An arginine on a helix of the HTH-type transcriptional regulator YtcD stands out at this site, because both helices of the starting minibinder reach it. From there the target surface runs past more basic residues to a strand and a proline-rich loop.

Target: MDNIPPNAKKQKYICGIDAALDIIGGKWKAHILYALMDETLRYSQIQPALPRKITQRMLTKELRDLEKSGLVTRTVYPEIPPKVEYSLTDKGRSIMPILDQLCTWGGENITEEIEIICS

Starting binder: SRAAREARKRQIRSDRDKATEDAEDIMATYLGKVSSEEAKRSGRETIREQIETYRREAREEIAALN

All structures and effects here are computational predictions, and none has been confirmed by experiment. Mutations are always in the binder, and each round is built on and compared with the best design so far.

## Round 1

E38->D with E57->H is computed to be strongly unfavorable. Binder E38 lay against target I80, while E57 paired with that arginine, target R57, and hydrogen-bonded to the backbone of Q56 and R57. The variant has no reliable pose, so losing this acidic anchor is only a plausible cause.

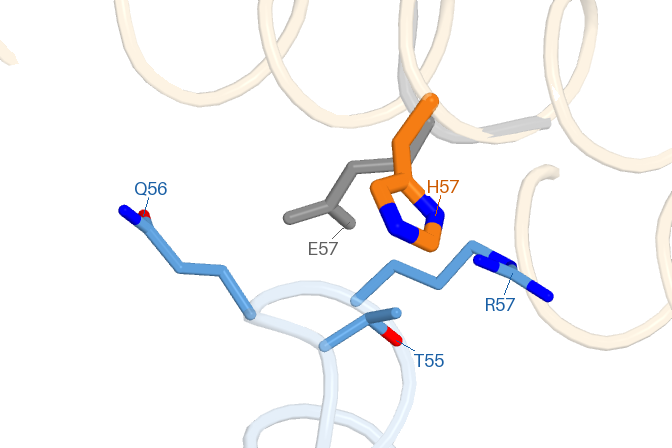
E57->H laid onto the earlier pose, with the old side chain gray, the new one orange and target T55, Q56 and R57 blue. The close-ups each come from a single predicted structure, whose polar contacts are dashed; some don't hold up in repeat predictions, and the text doesn't count them.

## Round 2

I26->Y plus T46->V is computed to be very unfavorable. Position 26 shifts from target R74 to V76 and V84, and binder Y30 loses target Y77. V46 still meets target P82, so the bulky tyrosine may be what disturbs the fit.

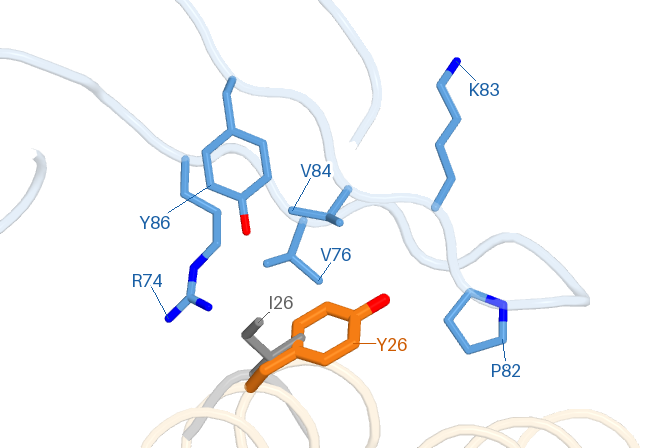
I26->Y beside target R74, V76 and V84.

## Round 3

Together, D15->Y and A19->Q are computed to be highly unfavorable. D15 rested on target K61, and A19 on target R57 and T60. No dependable pose emerges; perhaps the larger side chains crowd this helix.

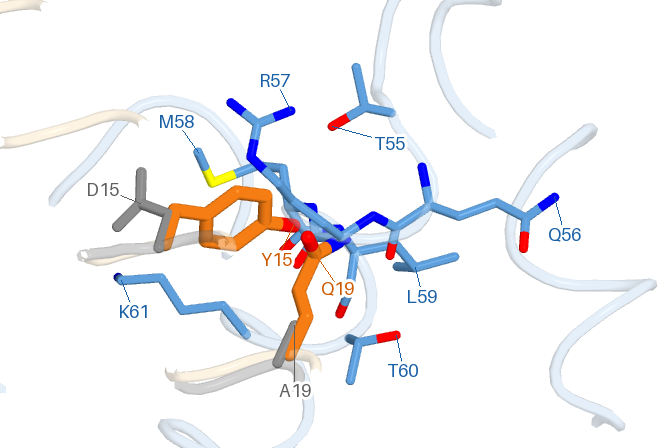
D15->Y and A19->Q overlaid on the earlier pose, near target R57, T60 and K61.

## Round 4

K33->L with T53->R is computed to be unfavorable. Leucine touches target V76 and P78 but gives up lysine's hydrogen bond to the V76 backbone, possibly a poor trade. R53 stays on target Q56. Elsewhere, binder D15 loses target K61, and binder D25 switches its salt bridge from target R64 to R74.

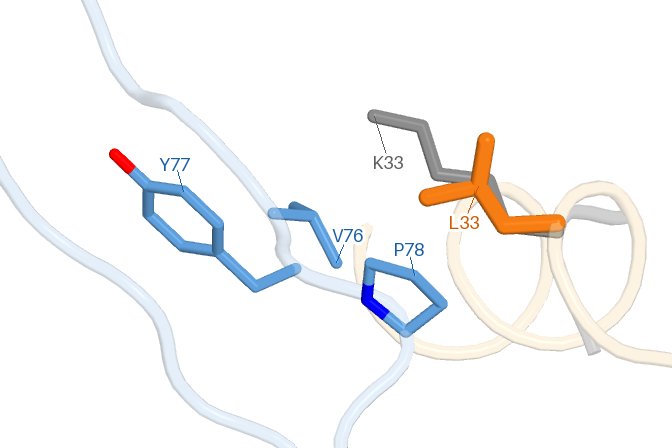
K33->L beside target V76, Y77 and P78.

## Round 5

The pair K33->Y and T53->Q is computed to be sharply unfavorable. Packing against target V76 and P78 again replaces the backbone hydrogen bond, and Q53 only grazes target Q56. Extra nonpolar surface apparently does not make up for these losses.

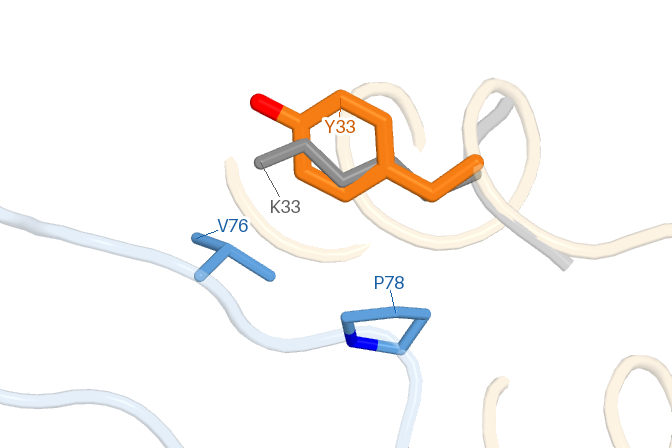
K33->Y next to target V76 and P78.

## Round 6

Combining K33->V and E61->N is computed to be strongly unfavorable. The binder cannot be placed with confidence. Valine cannot donate lysine's hydrogen bond to target V76, and asparagine lacks the charge that paired with target R57, so either could be responsible.

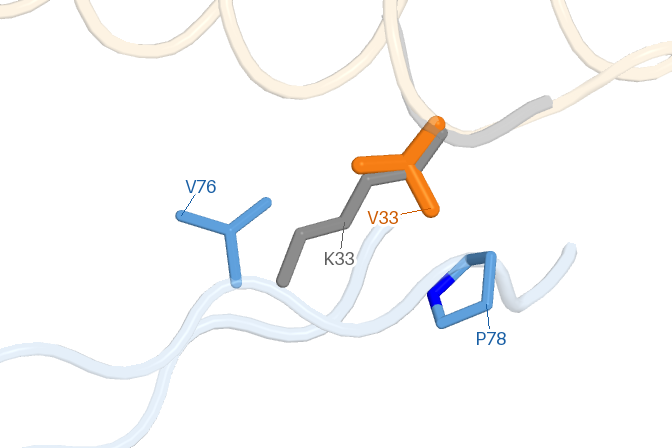
K33->V set on the earlier pose, by target V76 and P78.

## Round 7

S42->A with E57->D is computed to be unfavorable. Position 42 only skims the target loop either way. D57 keeps the charge yet hardly reaches target R57, losing the salt bridge and both backbone hydrogen bonds, which suggests that glutamate's length matters.

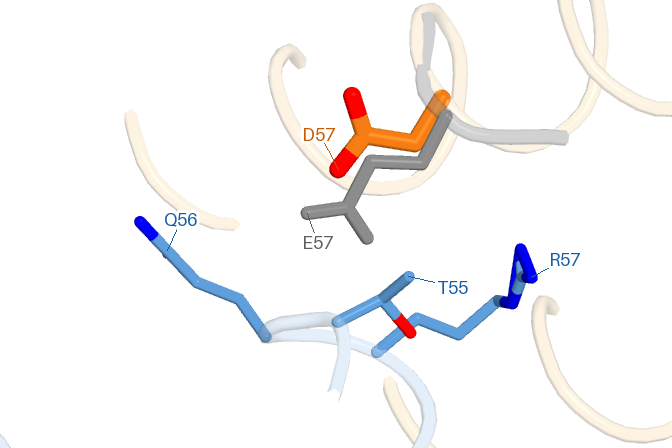
E57->D near target T55, Q56 and R57.

## Round 8

S42->A with R56->K is computed to be about neutral. A42 brushes target I80 and P82, and binder position 56 has no lasting contact as either residue. The starting sequence remains the best design so far.

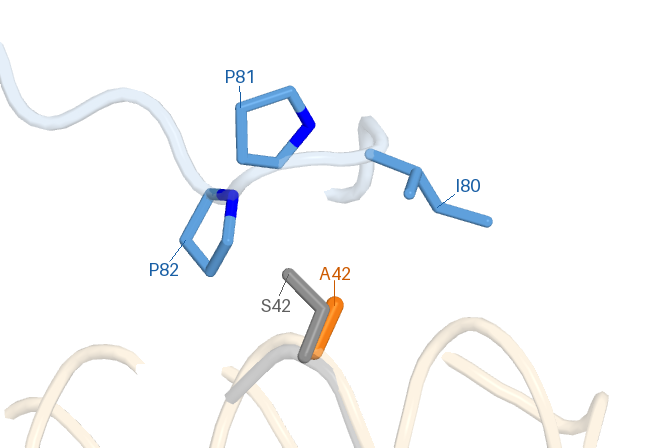
S42->A beside target I80, P81 and P82.

## Round 9

A19->D and D25->E together are computed to be very unfavorable. No trustworthy pose results. A carboxylate may fit poorly where alanine nestled against target R57 and T60, and lengthening D25 could upset its salt bridge to target R64.

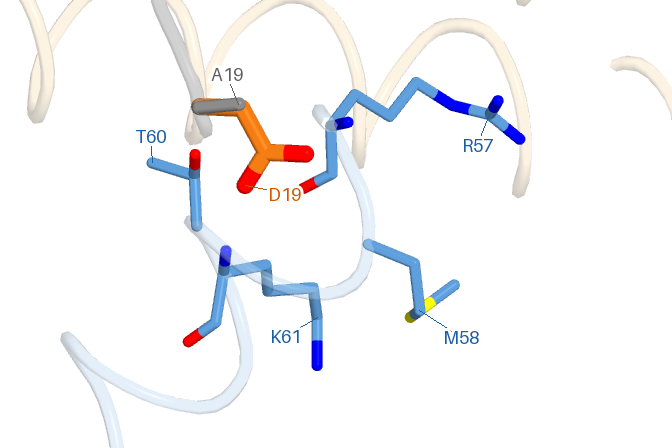
A19->D superimposed on the earlier pose, among target R57, T60 and K61.

## Round 10

S42->A with Y54->F is computed to be favorable, and both are carried forward. Phenylalanine keeps the packing against target Q56, R57 and T60 while dropping the hydrogen bond to T60. Since S42->A was part of a neutral pair, F54 is the likelier contributor. Perhaps the hydroxyl's bond did not repay the cost of taking it out of water.

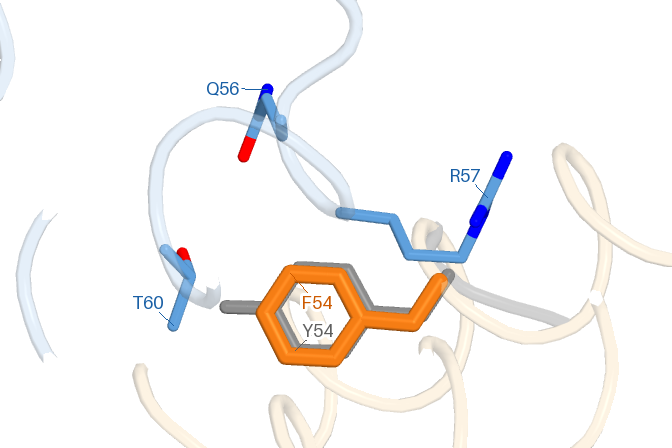
Y54->F against target Q56, R57 and T60.

## Round 11

F54->N plus E57->P is computed to be severely unfavorable. The ring on target Q56, R57 and T60 is gone, as is the glutamate that bonded to the target backbone, and the pose becomes uncertain. Proline may also distort the binder's second helix.

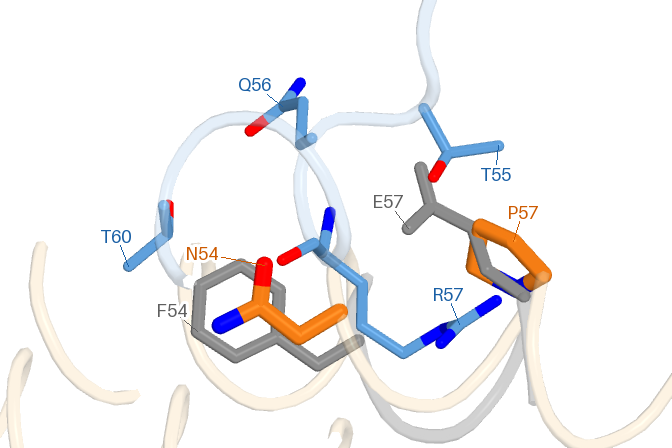
F54->N and E57->P laid onto the earlier pose, near target T55, Q56, R57 and T60.

## Round 12

Pairing G43->K with F54->Y is computed to be highly unfavorable. No credible pose is found. Tyrosine at 54 was accommodated earlier, so suspicion falls on lysine, which may lack room where binder G43 just brushed target P82.

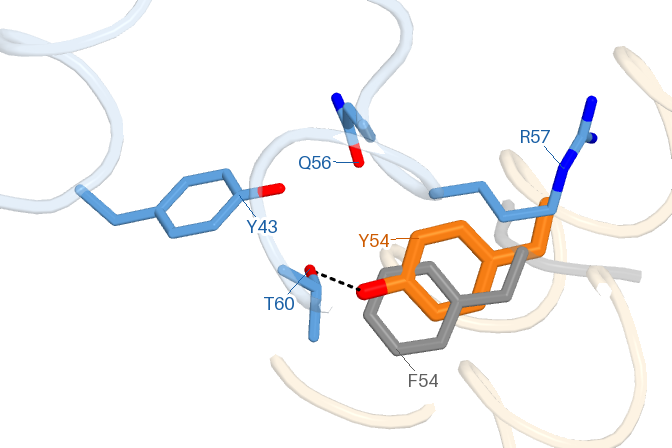
F54->Y with target Y43, Q56, R57 and T60.

## Round 13

Q50->N with E61->Y is computed to be strongly unfavorable. Q50 had only glancing contact with target Y43, Q56 and T60, whereas E61 formed a salt bridge with target R57. As in round 6, removing that acid coincides with an unreliable pose.

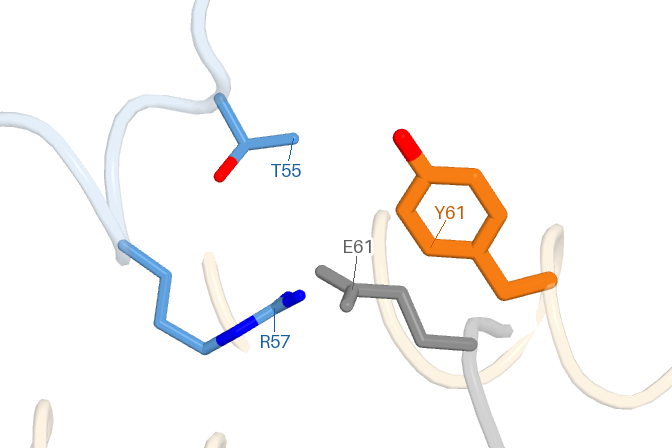
E61->Y near target T55 and R57.

## Round 14

R16->H and I26->V are computed to be favorable, and both join the best design so far. Histidine settles against target R57, which arginine scarcely touched, plausibly because charge repulsion eases. The smaller V26 keeps target R74 but lets go of V76. Target R57 also gains a hydrogen bond to the backbone of binder I12 and loses a salt bridge to binder D15. Neither mutation can be credited alone.

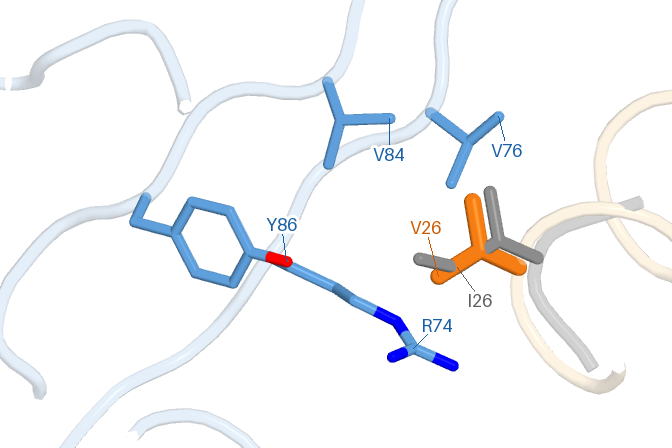
I26->V beside target R74, V76 and V84.

## Round 15

E57->L plus E61->D is computed to be very unfavorable. D61 retains the salt bridge to target R57, but L57 touches only target Q56 and cannot make glutamate's backbone hydrogen bonds. Binder I12 and H16 lose their hold on R57 too. Leucine looks the more likely cause.

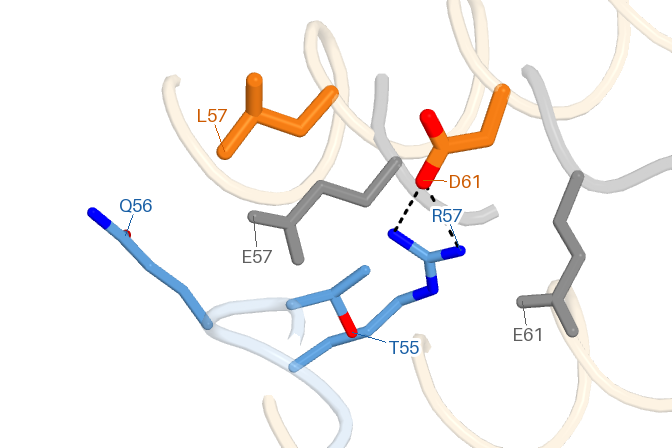
E57->L and E61->D by target T55, Q56 and R57.

## Round 16

D22->E with F54->L is computed to make little difference, and neither is kept. E22 preserves aspartate's contacts, including the salt bridge to target R74 and the closeness to negatively charged target E67. L54 loses target T60, and binder H16 and A58 leave target R57. New polar links from binder D25 and T29 to R74 may compensate.

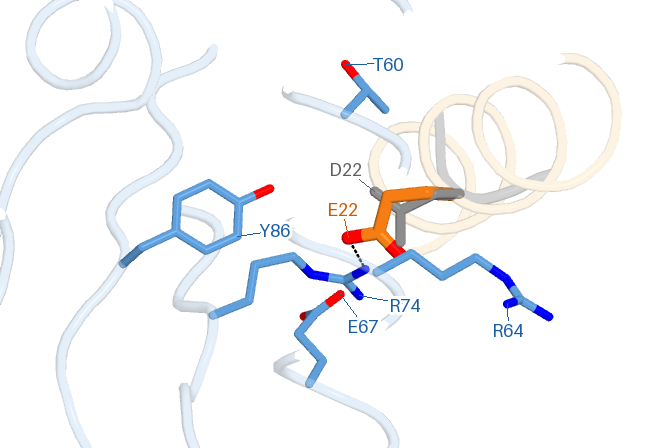
D22->E among target T60, R64, E67 and R74.

## Round 17

The combination of Y30->F and Q50->M is computed to be unfavorable. Without its hydroxyl, residue 30 loses the hydrogen bond to the target E79 backbone, along with contact to Y77. M50 now leans on target Y43. Unlike the hydroxyl at binder 54, this one seems worth keeping, though methionine could share the blame.

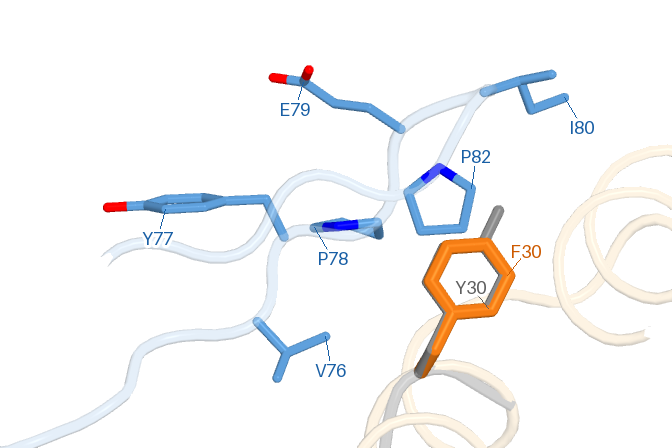
Y30->F against target V76, Y77, P78, E79 and P82.

## Round 18

D22->T with M27->L is computed to be favorable, and both are retained. Threonine still meets target T60 and R64 but puts no negative charge near target E67. Binder D25 takes over the salt bridge to target R74, and binder Q50 gains a hydrogen bond to target Y43. Relief of repulsion is a reasonable reading, although position 27, with no persistent target contact, could act indirectly.

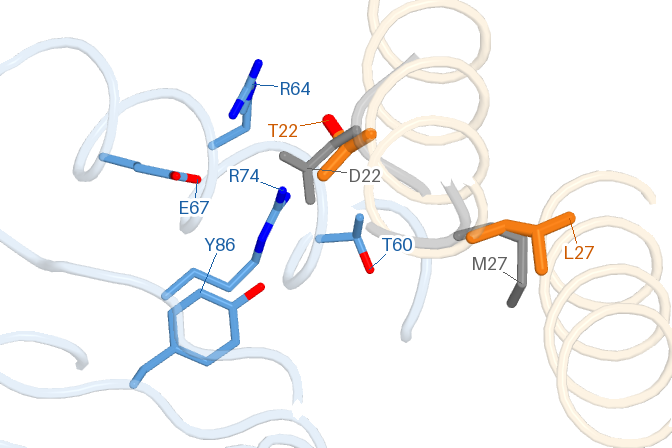
D22->T and M27->L with target T60, R64, E67 and R74.

## Round 19

A39->L plus A58->W is computed to be essentially neutral, so both alanines stay. Leucine adds target E79 to its contact with I80, while tryptophan only grazes target R57, where alanine sat closely. The added bulk brings no evident net benefit.

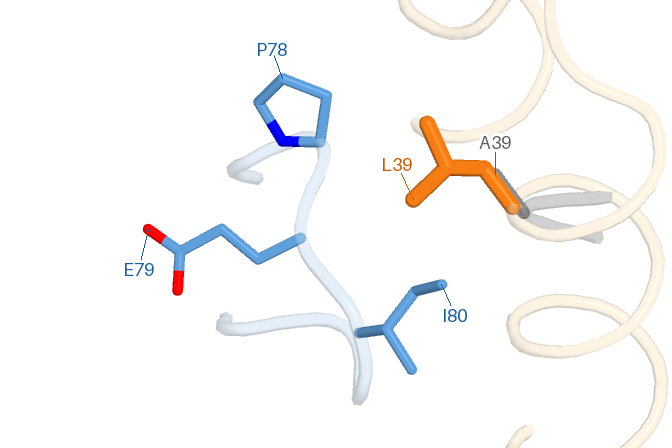
A39->L near target P78, E79 and I80.

## What the predictions favor

The best design overall comes from round 18 and carries R16->H, D22->T, I26->V, M27->L, S42->A and Y54->F. It is computed to be far more favorable than the start, with a confidently predicted interface.

Final binder: SRAAREARKRQIRSDHDKATETAEDVLATYLGKVSSEEAKRAGRETIREQIETFRREAREEIAALN

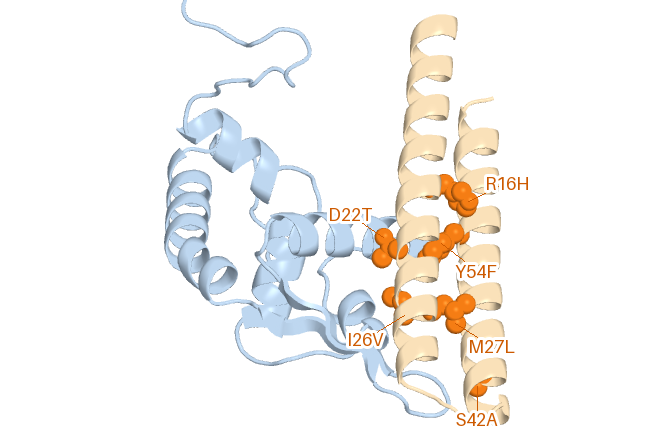
The final complex, with the target pale blue, the binder pale orange and side chains that differ from the start as orange spheres.

Around target R57, the predictions favor a full-length glutamate at binder 57 to reach the target backbone, an acid at 61, a hydrophobic side chain such as phenylalanine at 54, and histidine over arginine at 16. Along the binder's first helix they favor compact residues: alanine at 19, uncharged threonine at 22 and valine at 26, with D25 supplying the charge for target R74. At the target's strand and loop, they favor binder Y30 and K33, whose polar tips bond to backbone.

Because the mutations come in pairs, these single-position preferences are inferences. On that basis, avoid bulk at binder 19, 26 and 43, a shorter or uncharged residue at 57, loss of the charge at 61, and trading hydrogen bonds to the target backbone for nonpolar contact alone.